Engineer: The target is the bacterial TPR repeat-containing protein YrrB: MESFEELVSRGEEALAQGAWHRAEECFRDAVALRPTSAHAHSRLGVALARQGRYEEALASFREALQLDPLYAPAYCNIGTVHGERGELEEAVRAYRKALELDPDYAVAHQNLAAVYKRLGRYEEFVRHMKRATRLAARGPRVAGRPGCLVTLLAAGAFLWWGR

The starting nanobody, numbered sequentially, is: DVQLVESGGGLVHPGGSLRLSCAASGRTSGIRADGWFRQAPGKDREFVAAIIRISGTTYYADSVQGRFTISRDNDKNSVYLQMNSLKPEDTAVYYCAALARVIYGGRPEYKYYWGRGTQVTVSS

Predicted complex (target, then binder):
């Protein structure tokens, strides 16, 4: 019998490999084992969103927030769904909520910048893009993590999913 | 690294009030929010209230909105839960919680620190 932690780990591996259906199955099983885990609900939502199942994804993110209203990644992911759907003002509100909870959330700054650029709000775009870049360079020094920096440098044209 | 100590629980009649306190010690610099969760016998732990340290913004579960008030004293590094109009349904162990950011790279990771809990019993 697989543990909650093992299921979450396998789901993350599946997400990294682009196996969205497999990730969904792992995260549904994780939710079944621990239905009060905001993290598991939010990760299930990401797997669903990667399949284009946005309404189901939003429901999963909202369940995560009912369980833990302080779970910043769920707000970031809600923003990304809205951004992918062209609902730009809703995306701004969601990313700003993520930043209220965690002002140092680099992905939320980057995504908010991209949405502001699409809205033609260029002062806000520059401000948030600068903040995202500064945060990516500032991270605590633990064995080095170059993947995040590369992702942020490629940003500006894409919206990213929060973990 | 963070230690949370709750106090102020007890037995109270319906309609009464209690004020819970939580003192934080240790390495508190990474904490983004303070809050309260509760757990009734045979039920899962549930969110009650939280306050964001930087903004002061508060959040409440629907079941306690308007009856409970969370506040923070930065000088004493303490968070409080004023509980008014208490109902038997509020009977639970109340846990102080602190939400810290533990980030390595671009994906934020968060950790809750928990106190030992304090019993609140609302009984007629």
């Amino acid at each position: 019998m697989e543990s909650f932690e093992e299921l979450v780990s396998r789901g993350e591996e599946a997400l990294a490999q682009g196996a969205w259906h497999r990730a969904e199955e792992c995260f549904r099983d994780a939710v079944a084992l621990r239905p009060t885990s905001a993290h598991a609900h939010s990760r299930l939502g990401v797997a669903l969103a990667r399949q284009g199942r946005y309404e189901e994804a939003l429901a999963s993110f909202r369940e995560a927030l009912q369980l833990d209203p302080l779970y910043a990644p769920a707000y970031c992911n809600i923003g990304t769904v809205h951004g992918e759907r062209g609902e730009l003002e809703e995306a701004v509100r969601a990313y700003r909520k993520a930043l209220e909870l965690d002002p140092d959330y680099a992905v939320a700054h980057q995504n908010l910048a991209a949405v502001y650029k699409r809205l033609g709000r260029y002062e806000e775009f520059v401000r948030h893009m600068k903040r995202a870049t500064r945060l990516a360079a500032r991270g605590p020094r633990v064995a080095g993590r170059p993947g995040c920096l590369v992702t942020l440098l490629a940003a500006g044209a894409f919206l990213w999913w929060g973990r | 690294d963070v230690q949370l100590v709750e106090s102020g629980g007890g037995l109270v009649h319906p309609g009464g009030s209690l004020r819970l306190s939580c003192a934080a010690s240790g390495r508190t610099s990474g904490i983004r929010a303070d809050g309260w969760f509760r757990q009734a016998p045979g039920k899962d732990r549930e969110f009650v209230a939280a306050i964001i340290r930087i903004s002061g913004t508060t959040y409440y579960a629907d079941s306690v909105q308007g009856r409970f008030t969370i506040s923070r004293d930065n000088d004493k590094n303490s968070v409080y839960l004023q509980m008014n109009s208490l109902k038997p349904e509020d009977t639970a162990v109340y846990y102080c919680a602190a939400l810290a950011r533990v980030i390595y790279g671009g994906r934020p990771e968060y950790k809750y620190y928990w106190g030992r809990g304090t019993q609140v019993t609302v009984s007629s």

Analyst: Every structure and binding effect discussed here is predicted by computation, not measured.

Engineer: What does Y110→Q in the binder's CDR3 do?

Analyst: Predicted affinity stays about the same. Tyrosine lies against the target's P73 and D102 and hydrogen-bonds to D102. In a shifted pose, glutamine instead touches Y71 and bonds to the backbone of L70 and A72, apparently an even trade. The starting design remains the template.

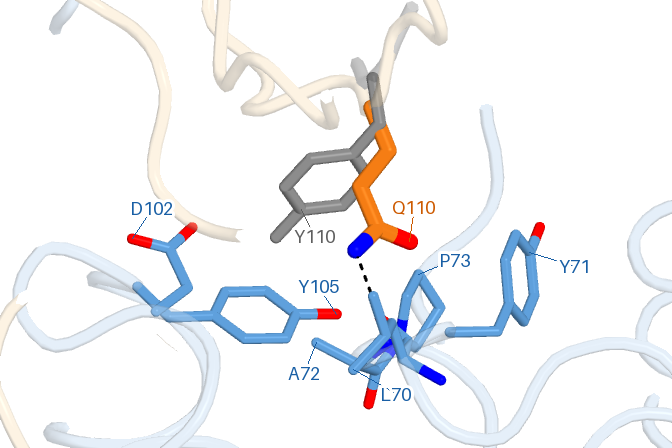
Y110→Q near the target's L70, A72 and D102, with the old side chain gray, the new one orange and target residues blue. In every panel, a dashed line is a polar contact in that particular model; some don't hold up in repeat predictions, and the text doesn't count them.

Engineer: What about S55→G/R101→Y, in CDR2 and CDR3?

Analyst: This mutant is predicted to weaken binding. Position 55 has no stable contact either way. The binder's R101 gives up a salt bridge to the target's D102 and contacts with D104, while tyrosine meets G144 and R145. The pose moves, bringing the binder's R32 near the target's R145. The lost charge pair and new repulsion may both hurt.

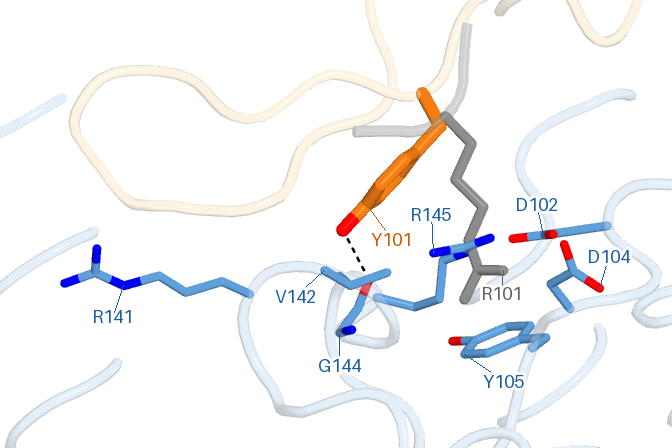
R101→Y with the target's D102, D104, G144 and R145.

Engineer: And R32→K/G106→Y, in CDR1 and CDR3?

Analyst: Little change in affinity is expected. Lysine moves the salt bridge at 32 from the target's D104 to D102, and tyrosine reaches its V107, A136, L149 and R163, where glycine only grazed V107. The pose shifts and the binder's Y110 leaves the target's P73. The added contact brings no net gain, so the template stands.

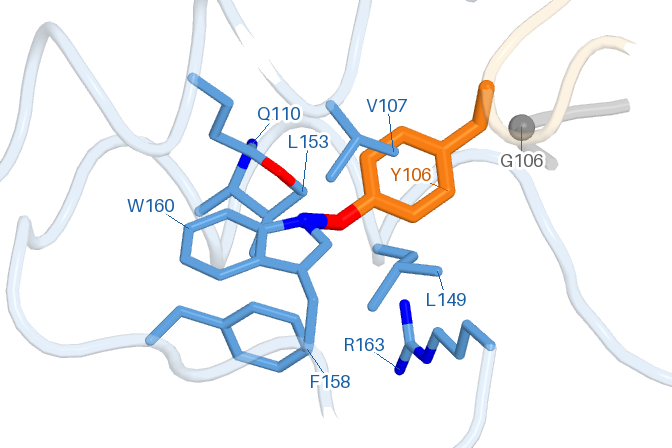
G106→Y with the target's V107, L149 and R163.

Engineer: How does T57→D/Y110→S fare, in CDR2 and CDR3?

Analyst: It is predicted to strengthen binding greatly, and becomes the template. Aspartate trades threonine's hydrogen bond to the target's E100 for a salt bridge with K97, despite sitting near E100's negative charge. Serine only brushes L101 and D102, shedding tyrosine's contacts. The binder settles differently, with A33 on the target's L70 and R32 on P103, while its R101 lets go of D102. The new charge pair and the smaller side chain may both favor this fit, but their shares are unknown.

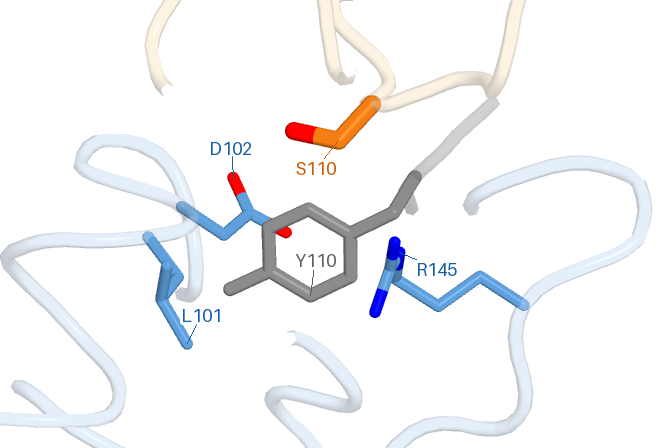
Y110→S near the target's L101 and D102, with the old binder laid onto the new pose.

Engineer: What happens with S55→K/R107→E, in CDR2 and CDR3?

Analyst: Expected affinity falls sharply. In the template, S55 hydrogen-bonds to the target's E100, and R107 sits near the target's R141. Both mutations look like sensible charge matches, yet the mutant has no reliable pose from which to read new contacts.

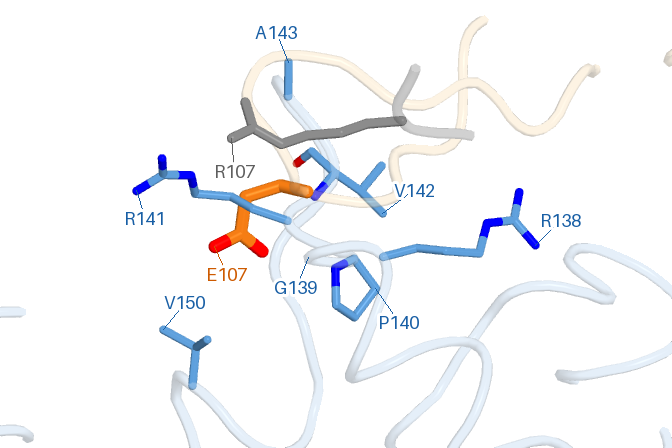
R107→E near the target's R138 and R141, with the mutant laid onto the template's pose.

Engineer: How about P108→L/Y112→P, both in CDR3?

Analyst: The pair is predicted to weaken binding severely, and its placement is uncertain. The template's P108 rests on the target's D104 and R138, while Y112 covers D68 and L70 and hydrogen-bonds to D68. Proline cannot supply that bond, and moving a proline could also reshape the loop.

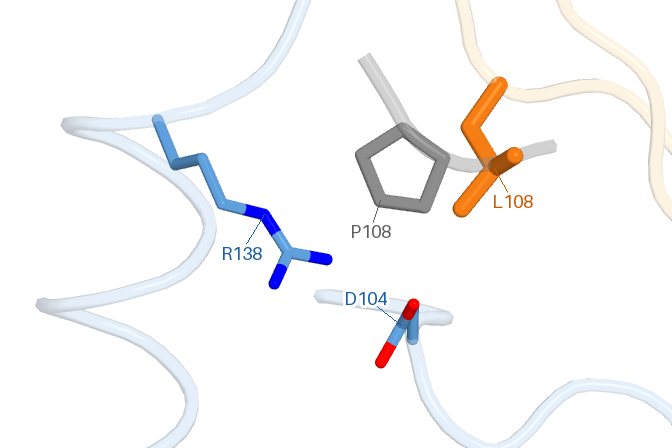
P108→L with the target's D104 and R138.

Engineer: And I54→H in CDR2, combined with Y112→V?

Analyst: This is expected to reduce affinity greatly, again without a dependable pose. I54 only skims the target's E100, so I suspect valine, which is short and cannot bond to the target's D68 as tyrosine does. Histidine may contribute too.

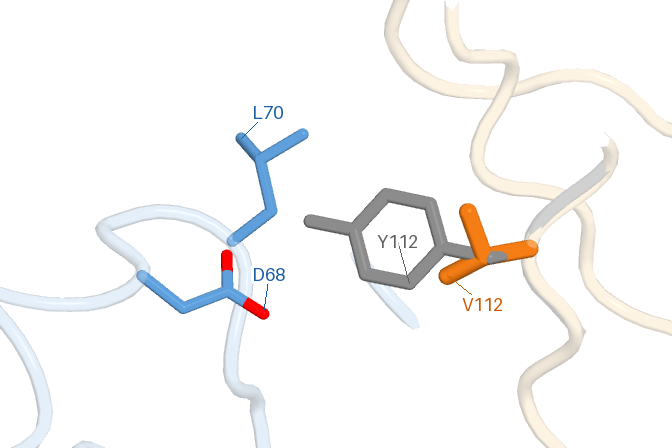
Y112→V near the target's D68 and L70, with the mutant laid onto the template's pose.

Engineer: What does R107→E do alone?

Analyst: It is predicted to weaken binding markedly. Glutamate lies against the target's R141, removing an apparent repulsion but forming no salt bridge. The contacts don't explain the loss. This mutation could, however, account for the earlier drop without any help from S55→K.

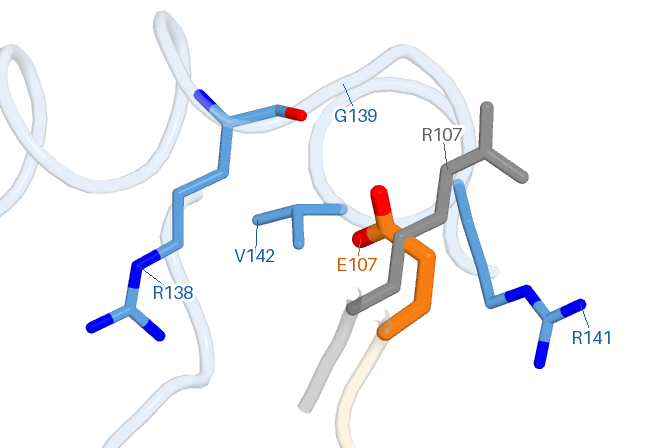
R107→E with the target's R138 and R141.

Engineer: What about D57→Y/R101→Y?

Analyst: A large loss of affinity is expected, with no trustworthy pose. The template's D57 pairs with the target's K97, and its R101 now pairs with D104. Neutral tyrosines can keep neither salt bridge, which plausibly outweighs any relief from like charges nearby.

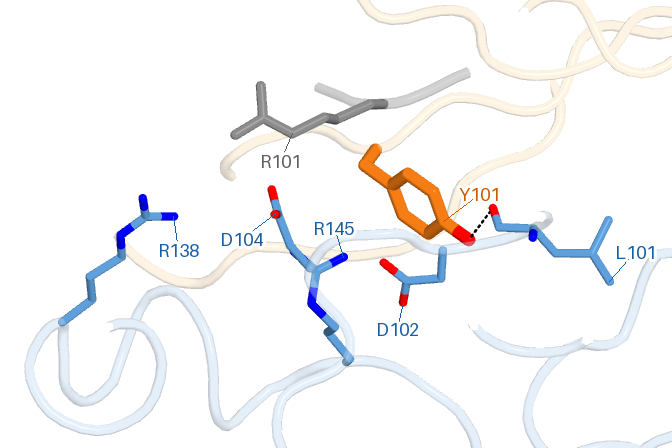
R101→Y with the target's D102, D104 and R138.

Engineer: And G30→S in CDR1, with Y112→R?

Analyst: This mutant is expected to enhance affinity, and is the new template. Arginine replaces tyrosine's hydrogen bond to the target's D68 with a salt bridge, and also bonds to the L70 backbone. Elsewhere, the binder's S55 loses a backbone bond to E100 and its L99 leaves L70. Position 30 makes no lasting contact before or after, so arginine is the likelier cause, though it isn't isolated.

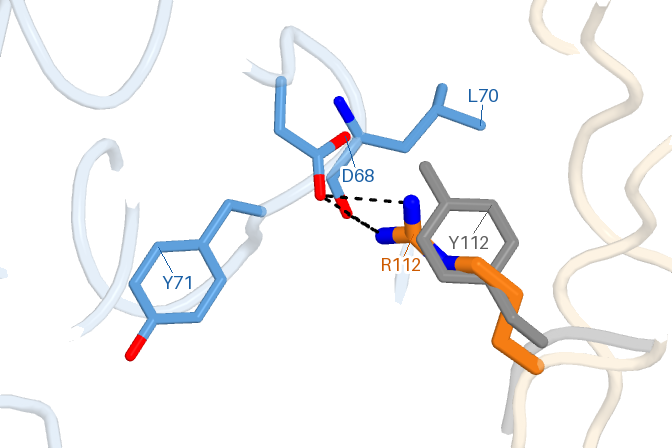
Y112→R with the target's D68, L70 and Y71.

Engineer: What does R32→T do in CDR1?

Analyst: It is predicted to strengthen binding, so it joins the template. Threonine keeps arginine's packing against the target's L101 and P103 and adds a hydrogen bond to the L101 backbone. The binder's R107 also gains contact with P140. Arginine has no salt bridge in this pose, so a short polar side chain seems a better use of the site.

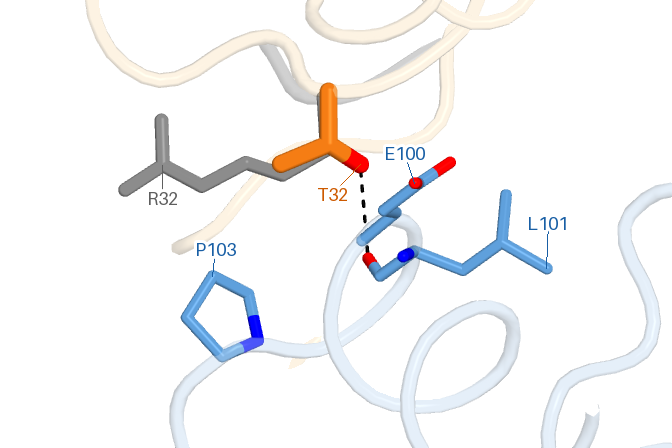
R32→T with the target's L101 and P103.

Engineer: And R101→Q in CDR3?

Analyst: Binding is predicted to be essentially unchanged, and the template keeps arginine. The salt bridge to the target's D104 goes, but glutamine hydrogen-bonds to D102 and touches P103. A neutral polar partner seems able to compensate.

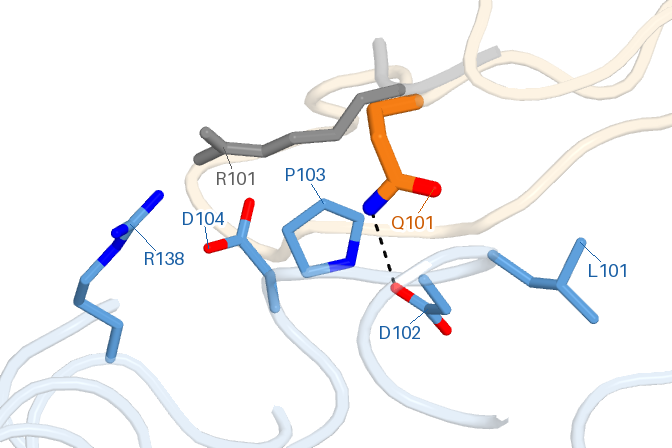
R101→Q with the target's D102, P103 and D104.

Engineer: How does I54→Y/R101→M compare?

Analyst: It is expected to reduce affinity. Tyrosine at 54 leans on the target's E100, as isoleucine does. Methionine lies along D102, P103 and D104 but offers those aspartates neither a charge nor a hydrogen-bond donor. That may be the cost, though the bulkier tyrosine could share it.

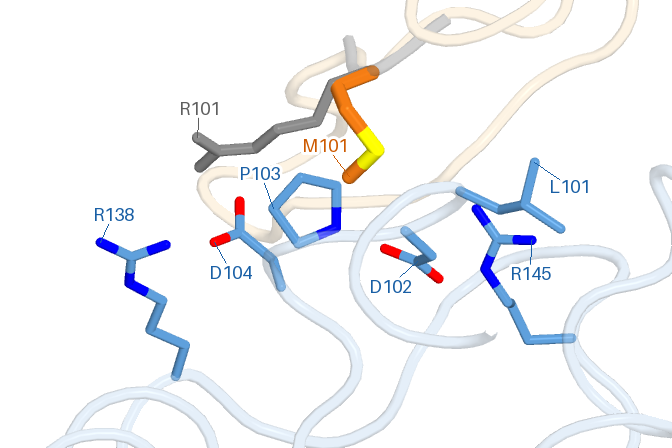
R101→M with the target's D102, P103 and D104.

Engineer: What about Y59→A in CDR2, with P108→L?

Analyst: Weaker binding is predicted. Alanine still touches the target's P69, with a much smaller side chain. Leucine keeps proline's contact with D104 but not R138, and the binder's R107 comes away from P140. Thinner packing at either site could be responsible.

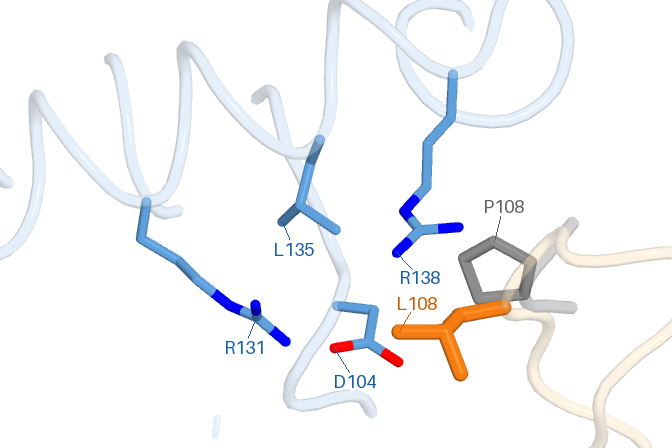
P108→L with the target's D104 and R138.

Engineer: And A33→L in CDR1, with D57→Y?

Analyst: Together they are expected to reduce affinity steeply, and no convincing pose emerges. A33 fits against the target's L70, where leucine may be too large, and tyrosine again removes the charge that pairs with K97. Neither effect is separated from the other.

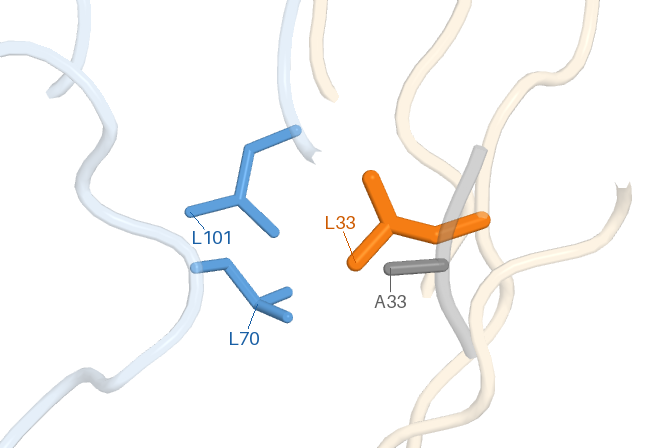
A33→L with the target's L70 and L101.

Engineer: Which design comes out best overall?

Analyst: The template carrying G30→S/R32→T/T57→D/Y110→S/Y112→R, which has a confidently modelled interface and is predicted to bind far more strongly than the start.

Its sequence is: DVQLVESGGGLVHPGGSLRLSCAASGRTSSITADGWFRQAPGKDREFVAAIIRISGDTYYADSVQGRFTISRDNDKNSVYLQMNSLKPEDTAVYYCAALARVIYGGRPESKRYWGRGTQVTVSS

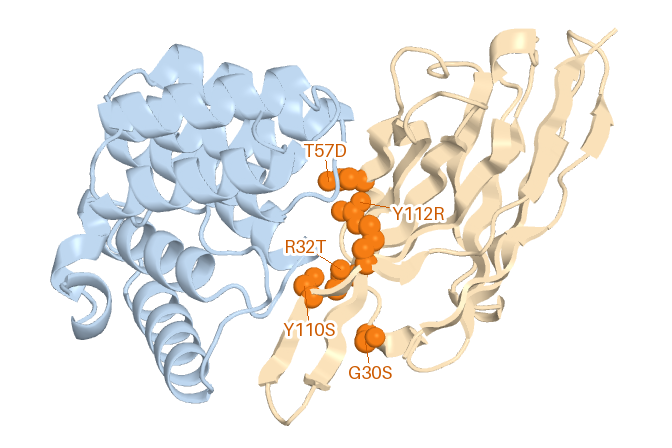
The final complex, with the target pale blue, the binder pale orange and side chains that differ from the start as orange spheres.

Engineer: So what does this target want from a binder?

Analyst: The predictions favor nonpolar packing on the target's P69, L70 and L101, flanked by polar partners. The binder's F47 and Y59 cover P69, its small A33 and A50 meet L70, and I52 and L99 meet L101. Around them, the favored design pairs aspartate at 57 with the target's K97 and arginine at 112 with D68. It has threonine at 32 for the L101 backbone, serine at 55 for E100, and a small serine at 110 against D102. Position 101 suits arginine or glutamine, facing the target's D104 or D102.

The clearest thing to avoid is glutamate at 107, however attractive the charge match looks. The predictions also disfavor tyrosine at 57, tyrosine or methionine at 101, leucine at 33 or 108, alanine at 59, and proline or valine at 112, though each of those appears only alongside another mutation.